A tryptophan in a loop, flanked by charged residues and followed closely by two leucines, is the most distinctive residue of this site. It belongs to a beta/gamma crystallin domain-containing protein from an unclassified Streptomyces, and the sequence used here may be a single domain of that protein.

Target sequence: MSGALMRGAGVAAVALLTTLATTLPAHAINRTDCGNRDDFLAVYTYDSHILCFANAGEVNVAIYQPMYIKTGNNVVRVRYRPGMNAPAIEAGVGKWSSYSFQQEWKLPLQPPHKLEWIKIH

The design is an 88-residue minibinder that meets the target mainly through its first two helices.

Starting sequence: NKKKLSKQEELRMFKIFDRMFKRFYYEAQRKLKKQGKKPLSVEEAQRIFRIMWKVLMEINAQPELSRRERIRLLSIAFSLMMLLILSA

In silico complex, binder last:
């Protein structure tokens, strides 16, 4: 029983294949350039930023004065605070839809404080 | 033939909408008070906001309109909403 069995080429190959199969992220939610595309999740802010996100996953963010989103080819959940000390609001939004962060509007009309979490399914 | 409204132009229209809705809201409250009527509740204002948001989405879906034409249509819609509120 010399080195052939002890060299375990099959064990090493299985470990490598198992590692590749079990540990490779397919994609993670990420910021991306919006370009001229409408299929990304797009977040629009009162200070005129347009932030685009791609790929399934979830991320904590700090996007201040969020105005609305357009979901593109994504099913989305968001969590936001209408005011600094207000309870957070979660909303689910289907594909090819828009959602105004003023939808749970409170008076007086102020820009919502912060979008704090995004999930793309 | 139709072009999509650019993201920047759409955002500009939403900013205009936000100012118009804020102006409309305070004017409605002032006029209701002057008539001795109950002010708009939060729930009523939220329903009006959702209606006017849908109007804006429809206006923005018409890329052949100029910015001036979109603003005019939105202004007309807010004026009609004001008339409905004050006549109720």
């Amino acid at each position: 029983m010399s080195g052939a069995l002890m060299r375990g080429a099959g064990v090493a190959a299985v470990a490598l294949l198992t590692t590749l199969a079990t540990t490779l992220p397919a994609h993670a939610i990420n910021r991306t350039d919006c370009g001229n595309r409408d299929d990304f999740l797009a977040v629009y802010t009162y200070d005129s930023h347009i932030l685009c996100f791609a790929n399934a996953g979830e991320v904590n963010v700090a996007i201040y004065q969020p105005m609305y989103i357009k979901t593109g080819n994504n099913v989305v959940r968001v969590r936001y605070r209408p005011g600094m000390n207000a309870p957070a609001i979660e909303a689910g939004v289907g594909k090819w839809s828009s959602y105004s962060f003023q939808q749970e509007w409170k008076l007086p009309l102020q820009p919502p404080h912060k979008l704090e979490w995004i999930k793309i399914h | 033939n139709k072009k999509k409204l650019s993201k920047q132009e759409e955002l500009r229209m939403f900013k205009i909408f936000d100012r118009m809705f804020k102006r409309f809201y305070y004017e409605a409250q002032r006029k209701l008070k002057k008539q001795g009527k109950k002010p708009l509740s939060v729930e009523e204002a939220q329903r009006i906001f959702r209606i006017m948001w849908k109007v804006l989405m429809e206006i923005n879906a018409q890329p052949e309109l100029s910015r001036r034409e979109r603003i005019r249509l939105l202004s007309i819609a807010f004026s009609l909403m004001m008339l409905l509120i004050l006549s109720a």

All structures and binding outcomes here come from computation, and none has been measured. Each candidate is compared with the parent, the best design up to that point.

## Candidate 1: Q8->R and K15->F

Both substitutions lie in binder helix 1. Q8 only grazes target I50, while K15 hydrogen-bonds to target S48 and the backbone of Y46 and rests against M67.

Predicted affinity is higher, and this candidate becomes the parent. R8 lies along target I50 and hydrogen-bonds to the S48 backbone. F15 gives up the lysine's hydrogen bonds and settles against target Y46 and M67. Binder K22 also loses a hydrogen bond to the backbone of target L109. Arginine's reach and a ring on a hydrophobic patch could each account for the gain.

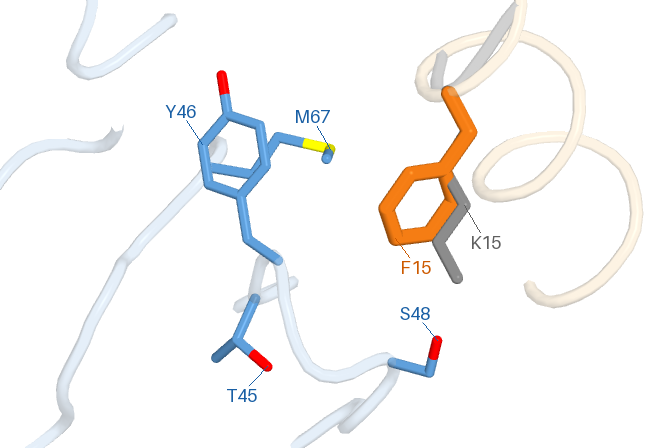
K15->F near target Y46, S48 and M67, with the old binder laid onto the new pose, the old side chain gray, the new one orange and target residues blue. Each close-up shows one of several predicted models, with close polar atoms joined by dashes; the text follows the consensus of the predictions, so the two can differ.

## Candidate 2: V42->S and W53->Y

In helix 2, V42 touches target K106, and W53 lies against target Y68 and S100.

The pair lowers predicted affinity, so the parent stays. S42 only brushes target K106 and L107. Y53 keeps target S100 and hydrogen-bonds to S98, but leaves Y68. Both side chains are smaller, and the new hydrogen bond probably does not repay the lost packing.

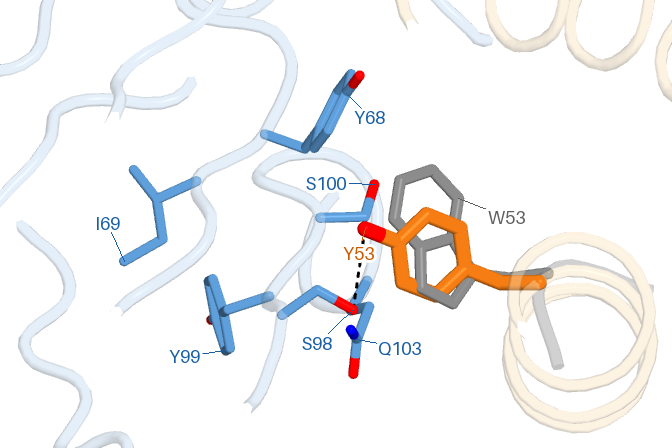
W53->Y beside target Y68, S98 and S100.

## Candidate 3: K22->P and R50->W

K22, in helix 1, rests on target L109. R50, in helix 2, contacts target Q103, hydrogen-bonds to its backbone and forms a salt bridge with E104.

Predicted affinity is far lower, and the model cannot place the binder reliably. Proline tends to break a helix, and tryptophan cannot pair with a carboxylate as arginine does, so either substitution could be responsible.

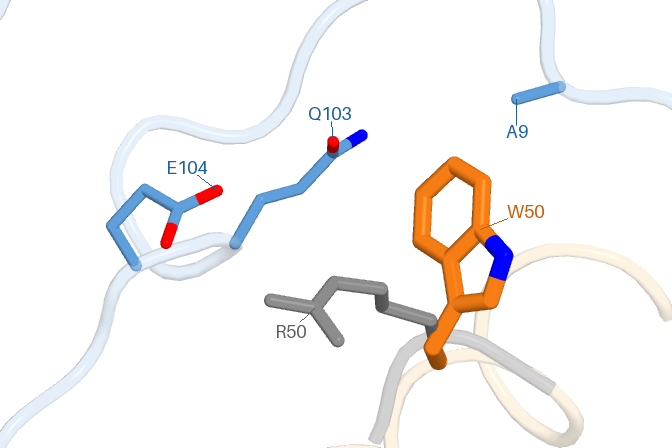
R50->W near target Q103 and E104, with the variant laid onto the parent's pose.

## Candidate 4: R8->I and R50->K

This candidate replaces the arginine that reaches target S48 and I50 and the one that engages target Q103 and E104.

The result is a much lower predicted affinity. I8 scarcely reaches target I50 and cannot hydrogen-bond through its side chain. K50 still touches target Q103, but the backbone hydrogen bond and the E104 salt bridge are gone. Positive charge alone seems not to reproduce the contacts of arginine's broad guanidinium group, though the cost cannot be divided between the two positions.

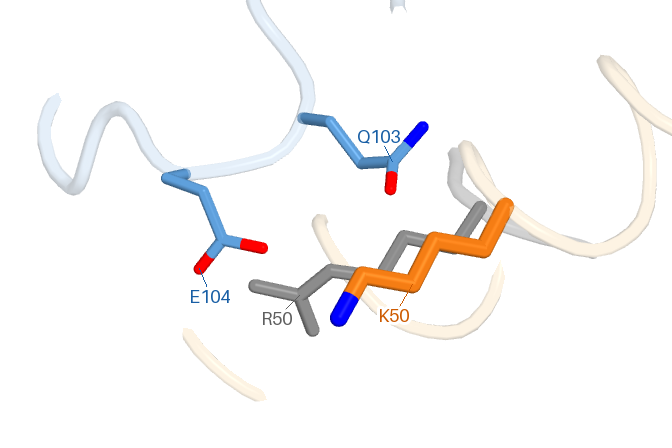
R50->K beside target Q103 and E104.

## Candidate 5: R8->Q and E58->Q

R8, which contacts target I50 and the S48 backbone, returns to its starting identity. E58, in helix 2, has no lasting contact with the target.

Predicted affinity comes out lower. Q8 again just skims target I50, without the hydrogen bond, and Q58 stays clear of the target. This suggests that arginine contributes to the gain in candidate 1, although the charge change at 58 may also matter.

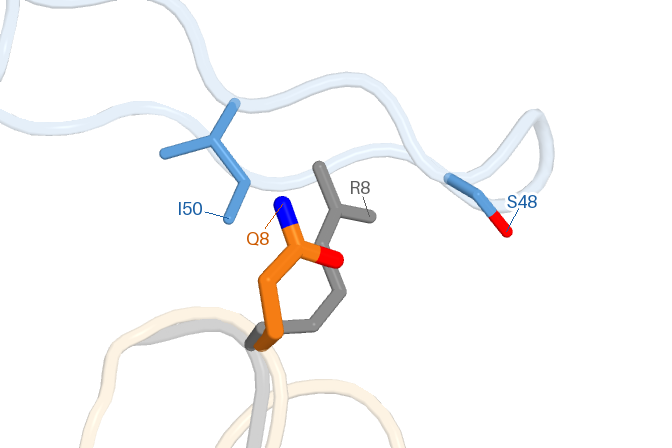
R8->Q near target S48 and I50.

## Candidate 6: F15->S and I51->V

F15 covers target Y46 and M67, whereas I51, in helix 2, sits outside the interface.

Here predicted affinity is lower than the parent's. S15 loses target Y46 and hardly reaches M67, and V51 makes no contact. The likeliest explanation is that serine is too small to cover this aromatic and methionine surface.

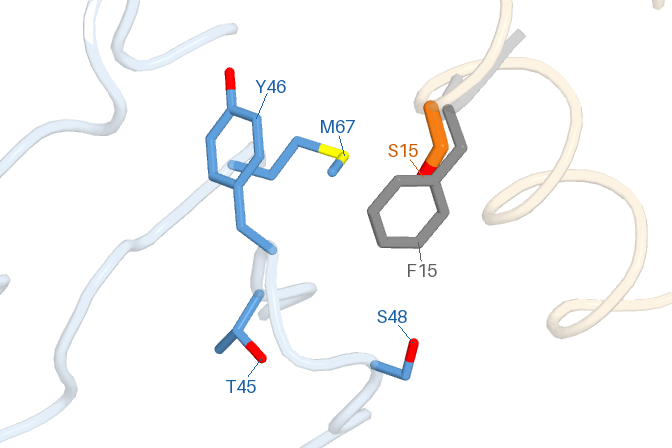
F15->S near target Y46 and M67.

## Candidate 7: E10->R and L40->Q

E10, in helix 1, lies against target K70 and forms a salt bridge with it. L40 is a binder loop residue with no regular target partner.

Predicted affinity falls far below the parent's, with no trustworthy arrangement of the complex. Arginine would put a positive charge opposite target K70, plausibly turning attraction into repulsion. Losing L40 might also disturb the binder's own fold.

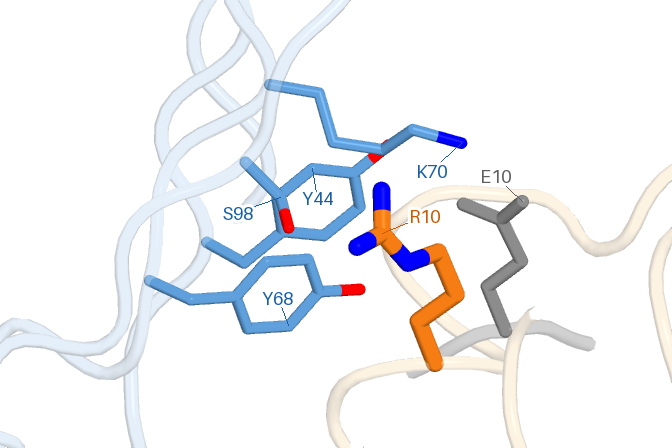
E10->R near target Y68 and K70, with the variant laid onto the parent's pose.

## Candidate 8: D18->V and E58->A

D18, in helix 1, touches target Y46 and hydrogen-bonds to it. E58 does not engage the target.

These substitutions give a lower predicted affinity. V18 still meets target Y46 but has no polar group for the hydrogen bond, and A58 remains out of contact. The missing bond is the visible explanation, though both candidates that remove the charge at 58 lose ground.

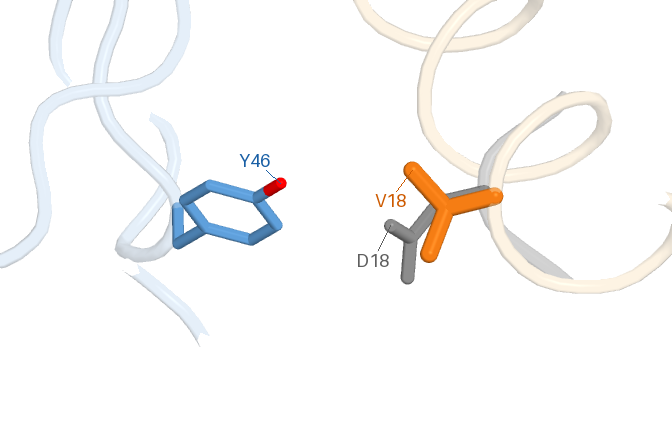
D18->V beside target Y46.

## Candidate 9: E10->A and Q46->W

E10 is the salt-bridge partner of target K70. Binder Q46, in helix 2, touches target E104 and hydrogen-bonds to the backbone of W105, the loop tryptophan.

The binding mode becomes uncertain, and predicted affinity is much lower. Alanine cannot make the salt bridge, and a bulky indole may not fit where glutamine meets the loop. Both replacements of E10 coincide with an unplaced binder, which points to the acid without isolating it.

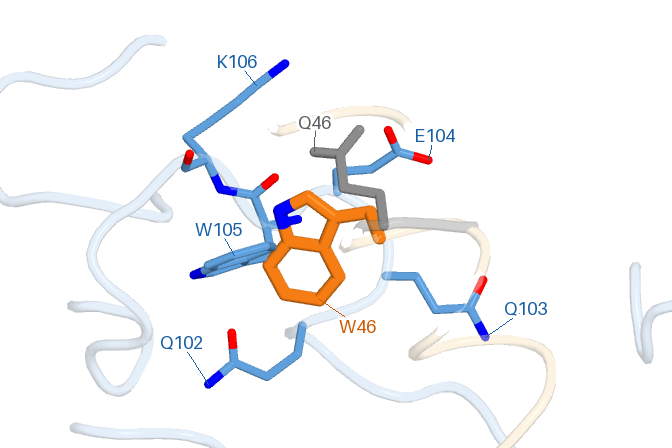
Q46->W near target E104, W105 and K106, with the variant laid onto the parent's pose.

## Candidate 10: Y25->D and I51->V

Y25, in helix 1, leans on target L109, and I51 has no persistent target contact.

Predicted affinity is sharply lower. D25 touches target L107 instead, binder F49 picks up target L109, and binder R8 slips off target I50. Since I51->V accompanies a smaller loss in candidate 6, suspicion falls on the aspartate, a short, charged side chain poorly suited to leucines.

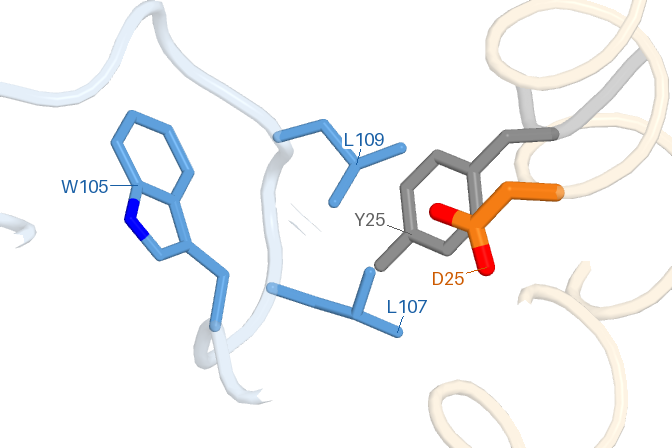
Y25->D near target W105, L107 and L109.

## Candidate 11: L11->I and E44->K

L11, in helix 1, nestles among target Y44, S48 and I50. Binder E44, in helix 2, is away from the interface.

Against the parent, predicted affinity is lower. I11 keeps the same neighbours and K44 finds none. Binder R8, however, loses both target S48 and I50, while binder F14 gains target Y46 and binder Y25 gains target L107. The beta-branched isoleucine may shift how helix 1 sits, although the charge reversal at 44 remains a possible cause.

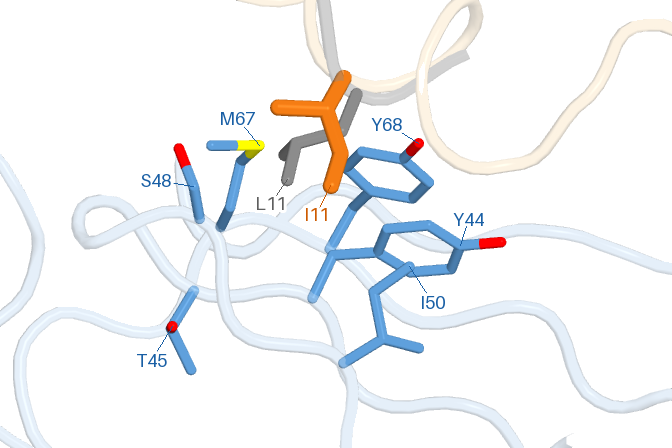
L11->I among target Y44, S48 and I50.

## Candidate 12: K7->L and W53->Y

K7, in helix 1, runs past target C34, Y44 and I50, hydrogen-bonds to the R37 backbone and forms a salt bridge with D38. W53 contacts target Y68 and S100.

A far lower predicted affinity follows, and no dependable pose emerges. The binder still docks with W53->Y in candidate 2, so K7->L is the stronger suspect. Leucine can mimic lysine's hydrocarbon stem but not its charged tip.

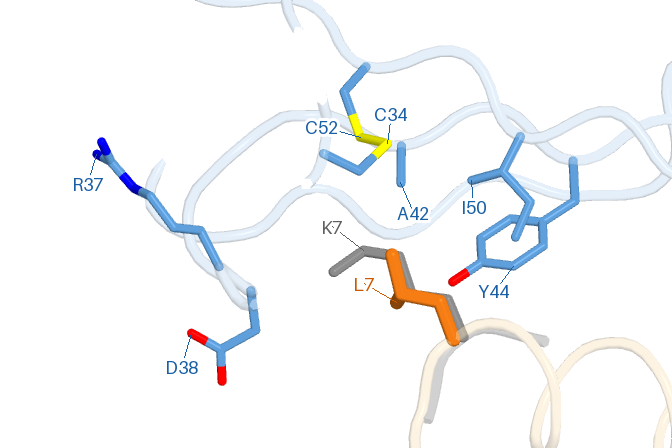
K7->L near target C34, R37, D38 and Y44, with the variant laid onto the parent's pose.

## Candidate 13: R8->P and D18->N

Both positions supply hydrogen bonds from helix 1, R8 to the backbone of target S48 and D18 to target Y46.

Predicted affinity drops much lower, and the binder's position is unresolved. Asparagine could in principle keep a hydrogen bond. Proline is the more probable cause, since it removes the arginine and may distort the helix between binder K7 and L11.

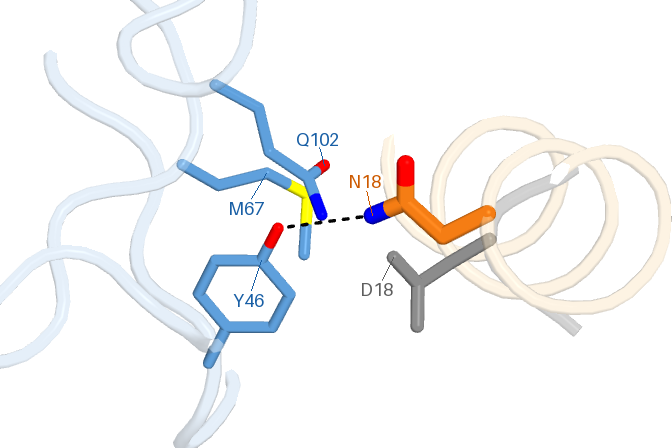
D18->N near target Y46 and M67, with the variant laid onto the parent's pose.

## Candidate 14: K7->R and I48->V

K7 pairs with target D38 and contacts C34, R37, Y44 and I50. Binder I48, in helix 2, does not consistently touch the target.

The candidate's predicted affinity is far lower. R7 keeps the packing and hydrogen-bonds to the backbones of target C34, G35 and R37, but loses the D38 salt bridge. Binder R8 also leaves target I50, and V48 makes no contact. Added backbone bonds apparently do not replace lysine's fit to the aspartate, though V48 could act through the binder's fold.

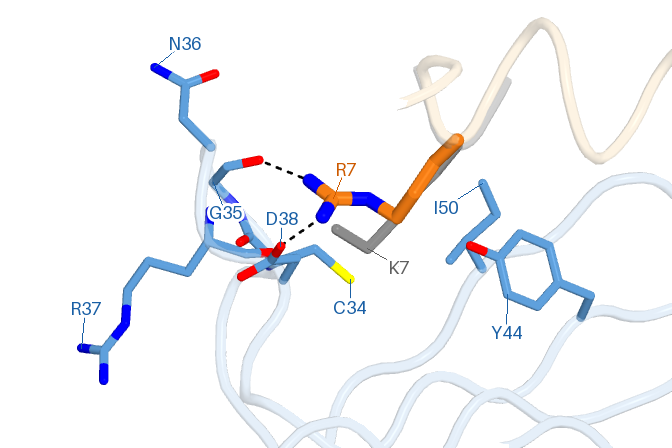
K7->R near target C34, G35, R37 and D38.

## Candidate 15: K4->L and F14->Y

K4, in the loop before helix 1, also forms a salt bridge with target D38. F14, in helix 1, rests against target Y68.

Together the substitutions make predicted affinity much lower. L4 loses touch with the target, while Y14 keeps target Y68 and adds M67. The broken salt bridge is a plausible cause, as is the difficulty of accommodating a larger, more polar ring.

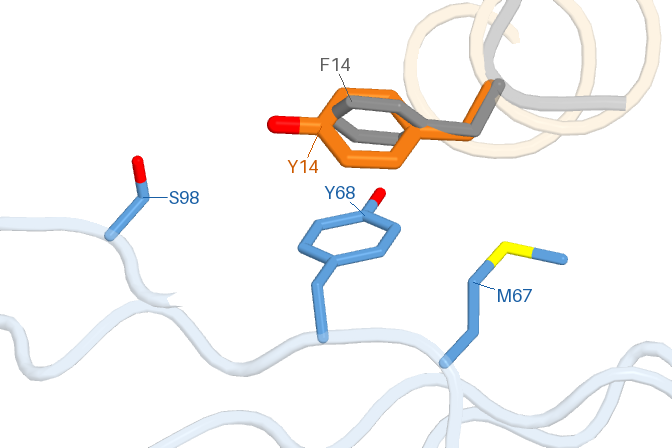
F14->Y beside target M67 and Y68.

## Candidate 16: L11->Q and F15->Q

These hydrophobic residues lie a turn apart, L11 on target Y44, S48 and I50, and F15 on target Y46 and M67.

Predicted affinity is lower with the glutamines. Q11 keeps its neighbours and hydrogen-bonds to the backbones of target T45 and H49. Q15 touches target M67 and bonds to S48 but loses Y46, and binder K22 regains its bond to the target L109 backbone. Burying amides means stripping away their water, so this patch probably favors hydrophobic cover over extra hydrogen bonds.

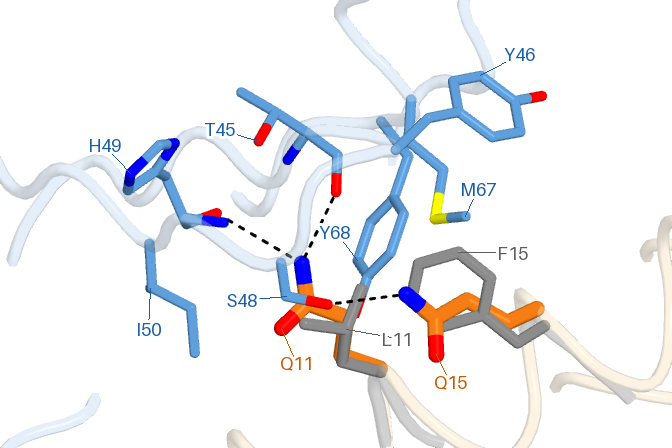
L11->Q and F15->Q near target T45, Y46, S48, H49 and M67.

## Candidate 17: F14->A and V42->Q

F14 contacts target Y68 from helix 1, and V42 contacts target K106 from helix 2.

This pair yields a higher predicted affinity and replaces the parent. A14 still touches target Y68. Q42 keeps target K106 and adds a hydrogen bond to the W105 backbone. Binder Y25 gains target L107, and binder E10 keeps its salt bridge to target K70 while no longer lying against it. Glutamine may secure the loop, and alanine may let helix 1 settle more easily, but their effects are not separated.

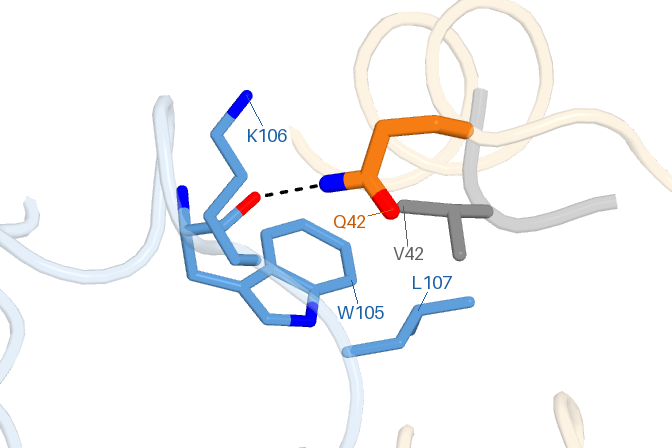
V42->Q beside target W105, K106 and L107.

## What the target wants

Candidate 17 is the best design overall, carrying Q8->R, F14->A, K15->F and V42->Q. Its predicted affinity is far higher than the starting design's, and its interface is modelled with confidence.

Final sequence: NKKKLSKREELRMAFIFDRMFKRFYYEAQRKLKKQGKKPLSQEEAQRIFRIMWKVLMEINAQPELSRRERIRLLSIAFSLMMLLILSA

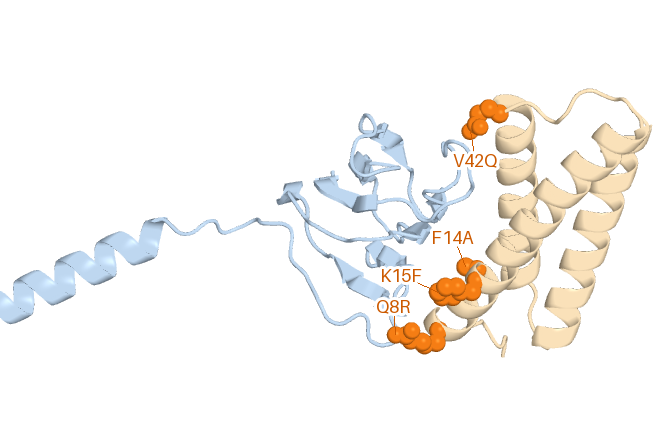
The whole final complex, with the target pale blue, the binder pale orange and side chains that differ from the start as orange spheres.

Because substitutions come in pairs, the preference at each position is an inference. In and just before helix 1, the predictions favor lysines at 4 and 7 for target D38, glutamate at 10 for target K70, and arginine at 8 for target I50 and the S48 backbone. Leucine at 11 and phenylalanine at 15 cover target Y44, Y46, I50 and M67, with aspartate at 18 bonding to target Y46. Alanine suffices at 14, while F21, K22 and Y25 meet the target's leucine-bearing loop around L109.

In helix 2, the predictions favor glutamines at 42 and 46 for the backbone of target W105, and arginine at 50 for target Q103 and E104. Aromatic F49 and W53 cover the surface around target Y68, S100 and Q102.

The predictions disfavor broken salt bridges, prolines in helix 1, and small or polar residues on the hydrophobic patches. Even lysine and arginine do not appear interchangeable at 7 or 50, and extra hydrogen bonds do not raise predicted affinity in the candidates that trade packing or a charge pair for them.